Student: The target is a histidine phosphatase family protein from Actinomycetota: MSEVPEGHKLYLARHGETDDNREPIRVQGFSDPPLNDTGRRQARELAARVEPLGLRSLWSSDLRRARLTAEIVGARLGLAVTLDPRLREANRGRWEGRLFVDIARECPDRYAAWRRAGDSFRFPEGESLREQSERVCDCLEAIRATSALPALVVCHGGSIRVALSERDPRGLDAFHEFEIPNVAVVPL

The starting nanobody is: QVQLQESGGGLVQAGDSLRLSCTTSGSTVAAIRMGWFRQAPGEEREFGASIRLSGRTRYADSVKGRFTISRDNAKNTVYLQMNSLKAEDTAVYYCAAKDFRVRSLGGEYDYWGQGTQVTVSS

In silico complex, binder last:
Amino acid sequence: MSEVPEGHKLYLARHGETDDNREPIRVQGFSDPPLNDTGRRQARELAARVEPLGLRSLWSSDLRRARLTAEIVGARLGLAVTLDPRLREANRGRWEGRLFVDIARECPDRYAAWRRAGDSFRFPEGESLREQSERVCDCLEAIRATSALPALVVCHGGSIRVALSERDPRGLDAFHEFEIPNVAVVPL
Amino acid sequence: QVQLQESGGGLVQAGDSLRLSCTTSGSTVAAIRMGWFRQAPGEEREFGASIRLSGRTRYADSVKGRFTISRDNAKNTVYLQMNSLKAEDTAVYYCAAKDFRVRSLGGEYDYWGQGTQVTVSS
Repeated sequence: MSEVPEGHKLYLARHGETDDNREPIRVQGFSDPPLNDTGRRQARELAARVEPLGLRSLWSSDLRRARLTAEIVGARLGLAVTLDPRLREANRGRWEGRLFVDIARECPDRYAAWRRAGDSFRFPEGESLREQSERVCDCLEAIRATSALPALVVCHGGSIRVALSERDPRGLDAFHEFEIPNVAVVPL
Repeated sequence: QVQLQESGGGLVQAGDSLRLSCTTSGSTVAAIRMGWFRQAPGEEREFGASIRLSGRTRYADSVKGRFTISRDNAKNTVYLQMNSLKAEDTAVYYCAAKDFRVRSLGGEYDYWGQGTQVTVSS
């Protein structure tokens, strides 16, 4: 198994697959699709992959796809799941539930702005990436300061990307340069 | 109740430096992020700089390279060193703190000081 490096205090994991992750891909932010069968299998595999890390606490976004992934991990590891809504994916506003290909076709200028990312990008009637970054990083610092470590934090692609961007000299301009597949584990 | 008190404001000339301080007091405060904001007359309050408990900083483009935020966690104090001041830096400067216990989705700061006036004359 491609091993997760030991010795870190925090590990971030992306939730398992939902049907909106399958092609054609739909936007998921605050919308709340559940795991599909593949996603549940991925969550069981995630639990096995992280078991050797000696995790002492388990946190999750309160959105179902993350929560259900974390519950599967927690059942295997004997850890209760602590939910925190600050770990959610960005509120993607009017893009929620739409196909990415339709957005690219119908709103090409705003889609191009999304692909550039950065501090100023805001989903229409949703959050900016800066706003997501602030709440996610607040939560991660709170976890580091107050919980039993090492901790696993089950969250979303955007949540992990903003956390990595905060450590990158390019900041949120680096947002799209991080590849975060379902059930990826990212040490911090 | 958490209280923030700014100090160090005043009247200076363009090109001068000034150092602001913000001290937190009150019952147990777990300020994971501290910030400096400013509000020029007739304008909205705007972000200037922030510092996390970890020491990581962020700056607005308008002050980057001229202002430096720092914190002394042992003294519960955050500083804003302002160099190469310009007339457009004239504003009331506010300190703000984010409490880790508040799980706000908006990312808003939870506590604010009363502000300290900085006036930069040419």

Tutor: All structures and binding outcomes here are computed rather than measured.

Student: Numbering sequentially along each chain, what does the binder swap L53V do to binding?

Tutor: It impairs predicted binding. Leu53 in CDR2 only grazes the target's Glu141, as does valine, so the contacts don't explain the loss.

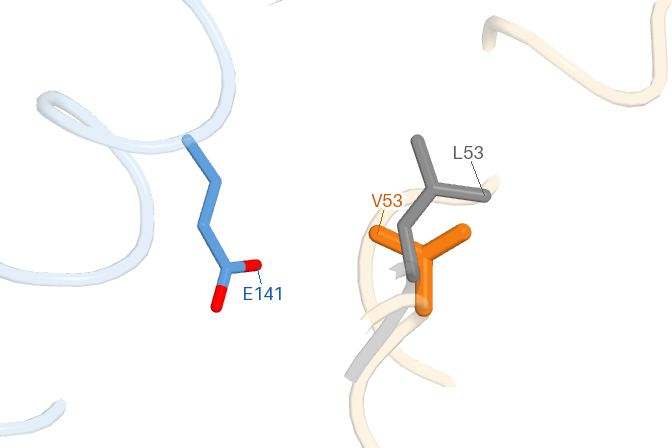
L53V beside target Glu141, with the old side chain gray, the new one orange and target residues blue. Dashes in these pictures mark polar contacts in a single prediction; the discussion ignores those that don't recur across predictions.

Student: With R52L+L105F, would the binder hold on more firmly?

Tutor: No, less firmly, and in a different modelled pose. Leu52 lies against the target's Glu134 and Asp138 but cannot form arginine's salt bridges to them. In CDR3, residue 105 leaves target Phe30, Pro85 and Arg88 for Glu125. Either swap could be responsible.

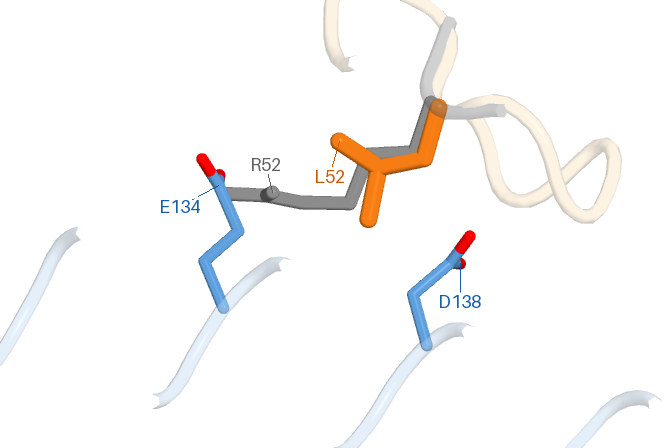
R52L with target Glu134 and Asp138, the old binder laid onto the new pose.

Student: Is binding impaired by R52N+R103E?

Tutor: Yes, severely in the prediction, which finds no reliable pose. Arg52's salt bridges are forfeited, and Arg103, which pairs with the target's Asp84, becomes negative. Both changes plausibly suit these acidic partners poorly.

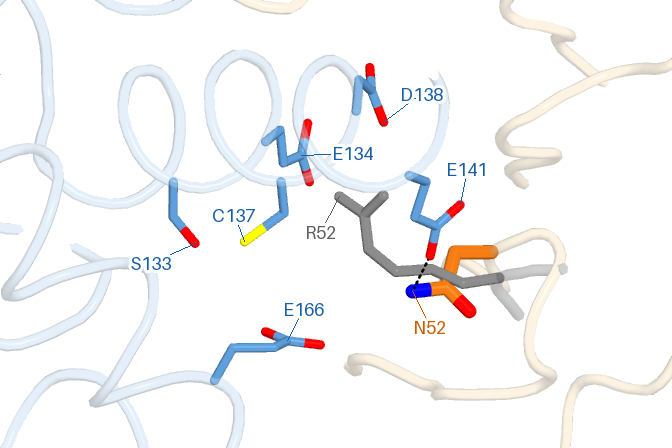
R52N among target Glu134, Asp138 and Glu141.

Student: Briefly, R56K and binding?

Tutor: Essentially no predicted effect. Lysine keeps arginine's hydrogen bond to the backbone of target Glu166, though it loses the packing there. The starting sequence remains the working design.

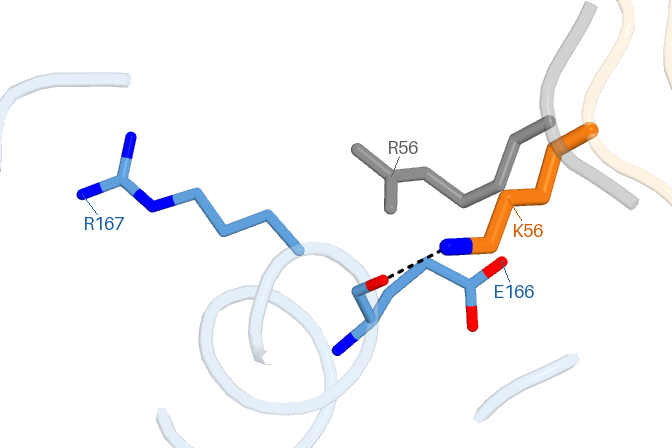
R56K beside target Glu166 and Arg167.

Student: Would R58D+R103H give a firmer hold?

Tutor: No, a far weaker one is predicted, with no trustworthy pose. Arg58 and Arg103 form salt bridges to target Glu134 and Asp84, respectively. Negative aspartate and mostly neutral histidine are unlikely to replace them.

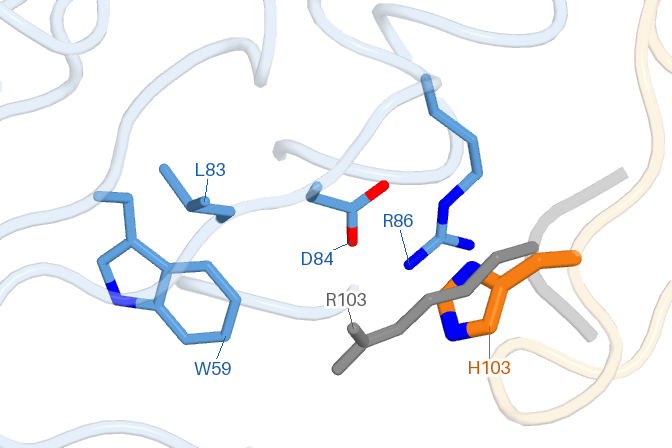
R103H near target Trp59, Asp84 and Arg86, the mutant laid onto the earlier pose.

Student: Does binding suffer with R58K+R103S?

Tutor: Yes, it is predicted to, and the binder's placement is uncertain. Lysine keeps the charge at 58, but serine lacks both the charge and the reach that Arg103 offers target Asp84. The two effects can't be separated.

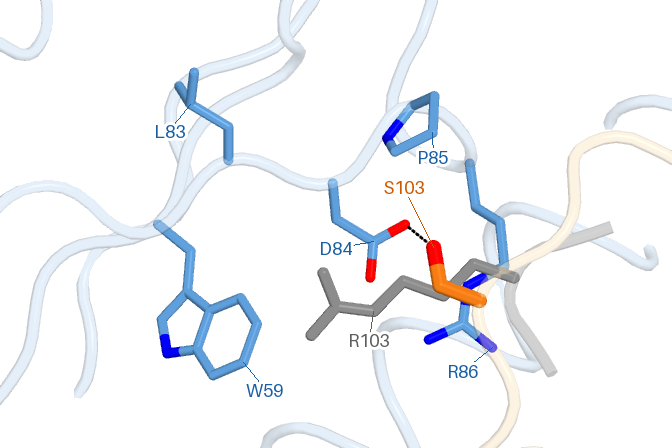
R103S near target Trp59, Asp84 and Arg86.

Student: What does R33P+L53Y+S54V+R56K do to binding?

Tutor: It greatly impairs predicted binding, leaving no dependable pose. Proline cannot reproduce Arg33's salt bridges from CDR1 to target Glu134 and Asp138, and valine lacks the hydroxyl Ser54 offers target Glu141. These are likelier causes than R56K, which is tolerated alone, though Tyr53 may contribute.

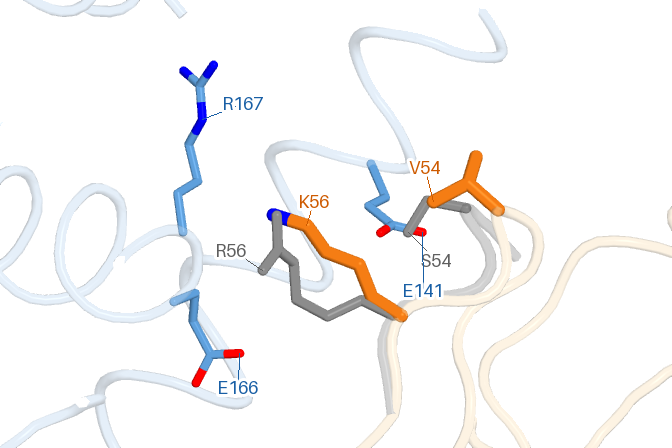
S54V+R56K with target Glu141 and Glu166, the mutant laid onto the earlier pose.

Student: Would the F100I+G106S mutant grip more firmly?

Tutor: Yes, far more firmly by prediction, and it becomes the working design. Ile100 in CDR3 rests against target Ala142 and Thr146, as phenylalanine does, while residue 106 makes no lasting contact before or after. The binder's Ile32 gains contact with Ala142, but hydrogen bonds to target Arg86 and Leu83 drop out. The smaller isoleucine may fit better, or serine may restrain the loop, but the contacts don't explain so large a gain.

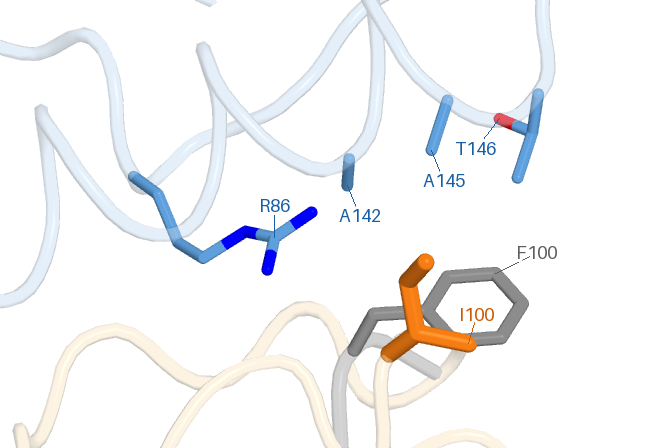
F100I with target Arg86, Ala142 and Thr146.

Student: Is binding impaired by R52A+L53V+R56S+R103K?

Tutor: Yes, heavily, in the model. Ala52 loses all of arginine's contacts, including the salt bridge to target Asp138. Ser56 and Lys103 still reach target Glu166 and Asp84, but without their salt bridges. New contacts elsewhere, including one between binder Arg58 and target Asp119, apparently can't compensate.

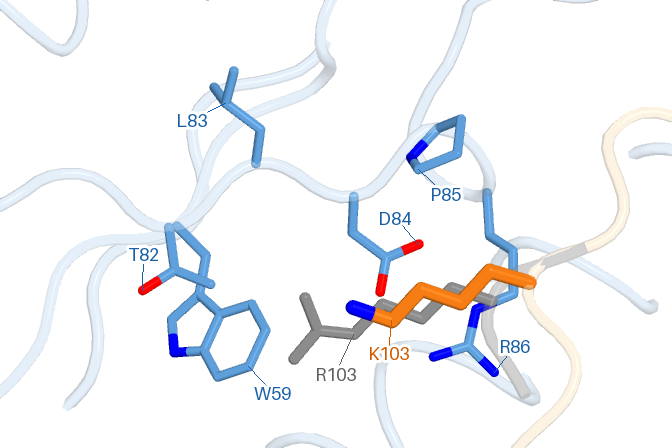
R103K near target Trp59, Asp84 and Arg86.

Student: In short, R52M+S54K and binding?

Tutor: Predicted binding weakens. Methionine preserves packing against target Cys137 and Glu141 but loses the salt bridge to Asp138, suggesting that a long side chain isn't enough. Lys54 gives up serine's side-chain hydrogen bond to Glu141 and brings positive charge near the target's Arg144.

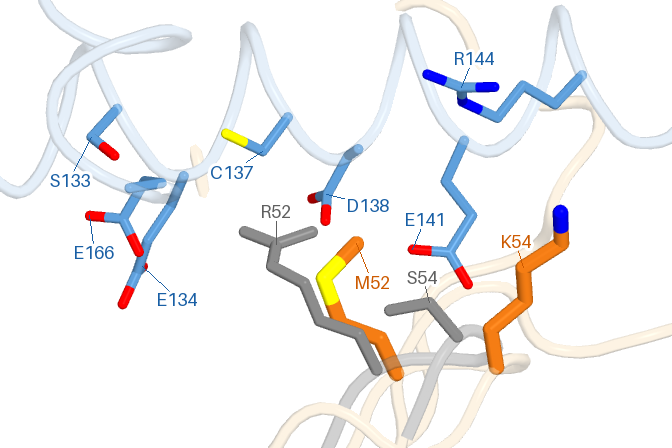
R52M+S54K with target Cys137, Asp138, Glu141 and Arg144.

Student: Would R33N+R52Y+V102W+S104N tighten the hold?

Tutor: No, the computed hold is far looser. Tyr52 hydrogen-bonds to target Asp138, but the salt bridges from both 33 and 52 are gone. Trp102 loses valine's backbone hydrogen bond to target Arg86, and Asn104 makes no stable contact. Several losses probably add up.

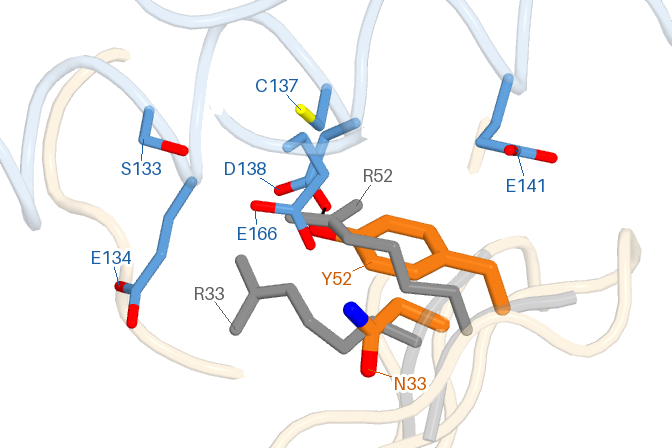
R33N+R52Y among target Glu134, Asp138 and Glu141.

Student: Does A31Y+L53V+S104T+G107I impair binding?

Tutor: Not at all; predicted binding is enhanced, and all four swaps enter the working design. Two previously unengaged positions now reach the target's helical surface: Tyr31 meets Ala145 and Thr146, and Ile107 lies along Glu131, Glu134 and Arg135, whose side chains have nonpolar stretches despite their charged tips. Val53 settles against target Glu141, Thr104 only skims target Arg86, and binder Ile32 loses its packing. The added surface at 31 and 107 plausibly drives the gain, since L53V alone is unfavorable in the starting design.

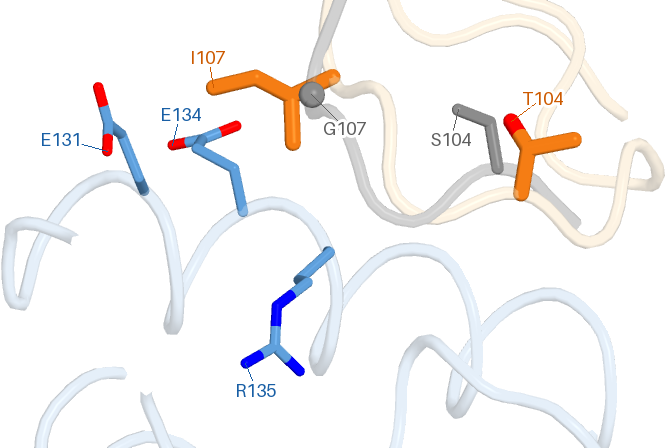
S104T+G107I with target Glu131, Glu134 and Arg135.

Student: What is the effect of R52H+V53R?

Tutor: A large drop in predicted binding. Arg52 now bridges target Glu134, Asp138 and Glu141, whereas histidine manages a hydrogen bond to Asp138 and contact with Glu141. Arg53 gains a salt bridge to Glu141, but the binder loses Ser54's hydrogen bond and Tyr31's packing. Moving the charge next door seems a poor substitute.

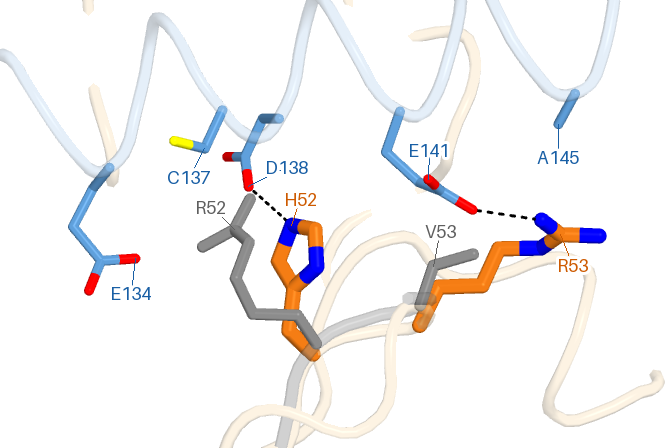
R52H+V53R with target Glu134, Asp138 and Glu141.

Student: With R56V, would the binder hold more firmly?

Tutor: No, about as firmly as before, by prediction. Valine loses the hydrogen bond to target Glu166's backbone and hardly reaches that residue, so the contact appears dispensable. The working design keeps Arg56.

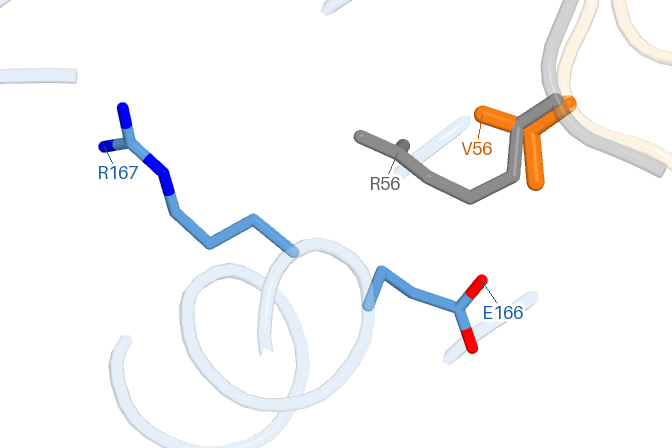
R56V beside target Glu166 and Arg167.

Student: Is binding impaired by Y31V?

Tutor: Yes, the model has it impaired. The shorter valine loses tyrosine's contact with target Ala145 and Thr146, and binder Arg52 loses its salt bridge to Glu141. This single swap supports the idea that the ring's reach matters.

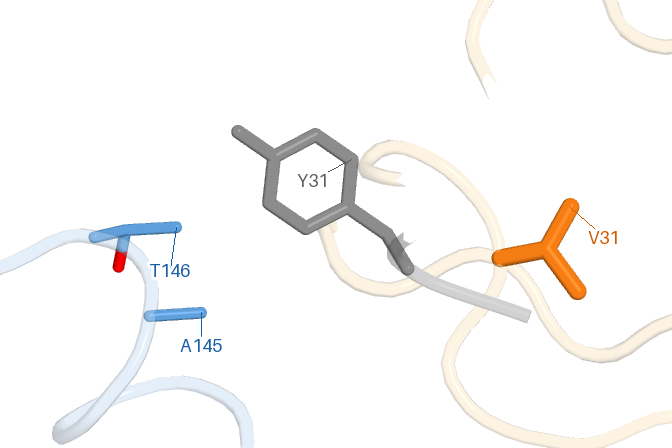
Y31V beside target Ala145 and Thr146.

Student: Briefly, R58D+T104D and binding?

Tutor: Modelled binding declines. Arg58 pairs with target Glu134 and leans against Arg130 despite their like charges. Aspartate might seem a better partner for Arg130, yet it engages neither, perhaps because it is too short. Asp104 only brushes target Pro85 and Arg86, but may share the blame.

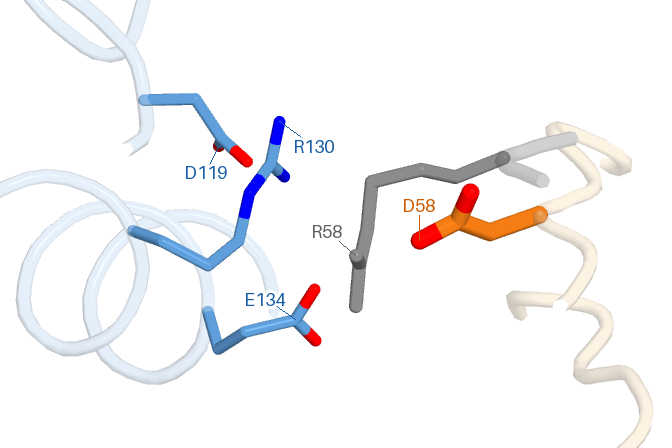
R58D with target Asp119, Arg130 and Glu134.

Student: Would V102P make the hold firmer?

Tutor: Yes, a firmer hold is predicted, and Pro102 joins the working design. It keeps valine's backbone hydrogen bond to target Arg86, while binder Arg101 loses contact with target Thr146. No new contact explains the gain; proline may stiffen CDR3 in a shape suited to binding.

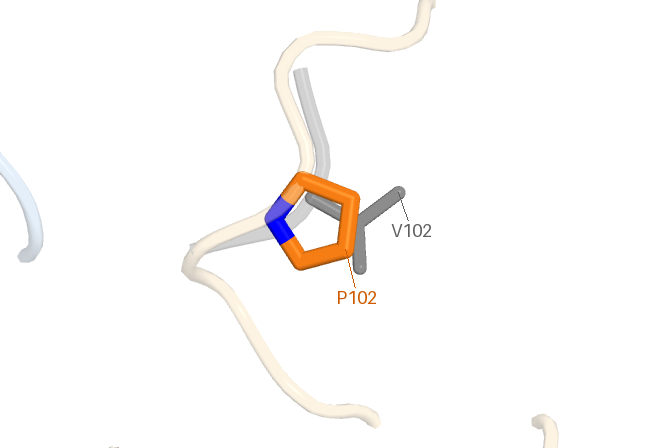
V102P, with no target residue close enough to be drawn.

Student: Does binding suffer with R52Q+S54I?

Tutor: Yes, greatly, according to the prediction. Neutral Gln52 scarcely meets target Asp138 and Glu141, and arginine's salt bridges vanish. Ile54 touches Glu141 without serine's hydrogen bond, and binder Tyr31 slips off target Thr146. The acidic patch is probably left short of polar partners.

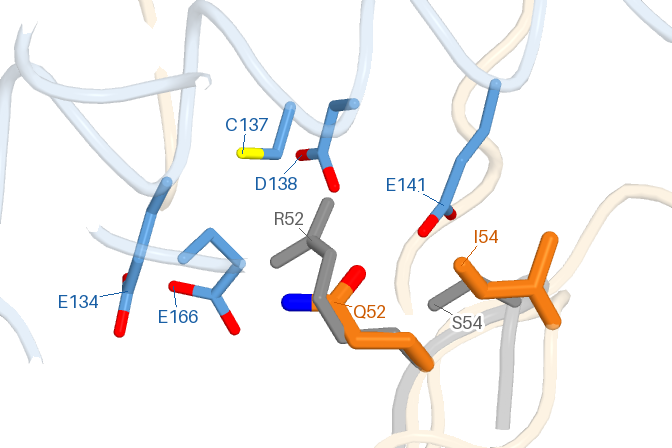
R52Q+S54I among target Glu134, Asp138 and Glu141.

Student: Which design is best overall?

Tutor: The one carrying A31Y+L53V+F100I+V102P+S104T+G106S+G107I. It is predicted to bind far better than the start, with a confidently modelled interface.

Its sequence is: QVQLQESGGGLVQAGDSLRLSCTTSGSTVAYIRMGWFRQAPGEEREFGASIRVSGRTRYADSVKGRFTISRDNAKNTVYLQMNSLKAEDTAVYYCAAKDIRPRTLSIEYDYWGQGTQVTVSS

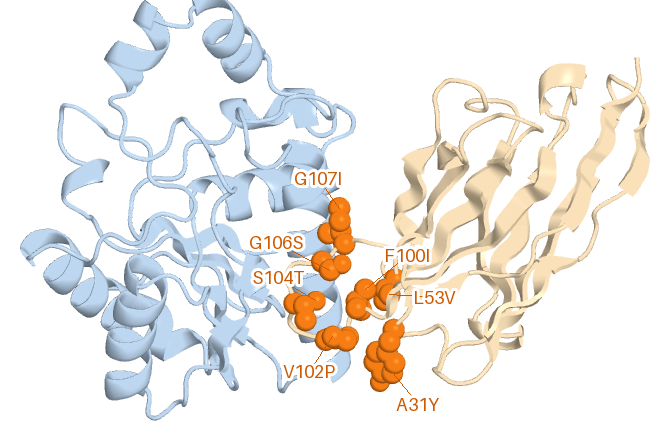
The final complex, with the target pale blue, the binder pale orange and side chains that differ from the start as orange spheres.

Student: What does this target want from a binder?

Tutor: The predictions favor positive charge facing the target's helical Glu134, Asp138 and Glu141, supplied by binder Arg33, Arg52 and Arg58, with small, polar Ser54 alongside. Every mutant replacing one of these, or Arg103 near target Asp84, fares worse, although each also carries other swaps.

Around that charged center, they favor nonpolar packing: a large ring at 31 for target Ala145 and Thr146, Ile100 near target Ala142, Leu105 by target Phe30 and Pro85, and Ile107 along target Glu131 and Arg135. Of these, only Tyr31 is tested alone. Proline is favored at 102, where the binder's backbone meets target Arg86, while position 56 tolerates lysine or valine.

They argue against neutralizing or reversing the charges that face the acidic patch, shifting Arg52's charge to its neighbor, or trading Tyr31's ring for a short side chain.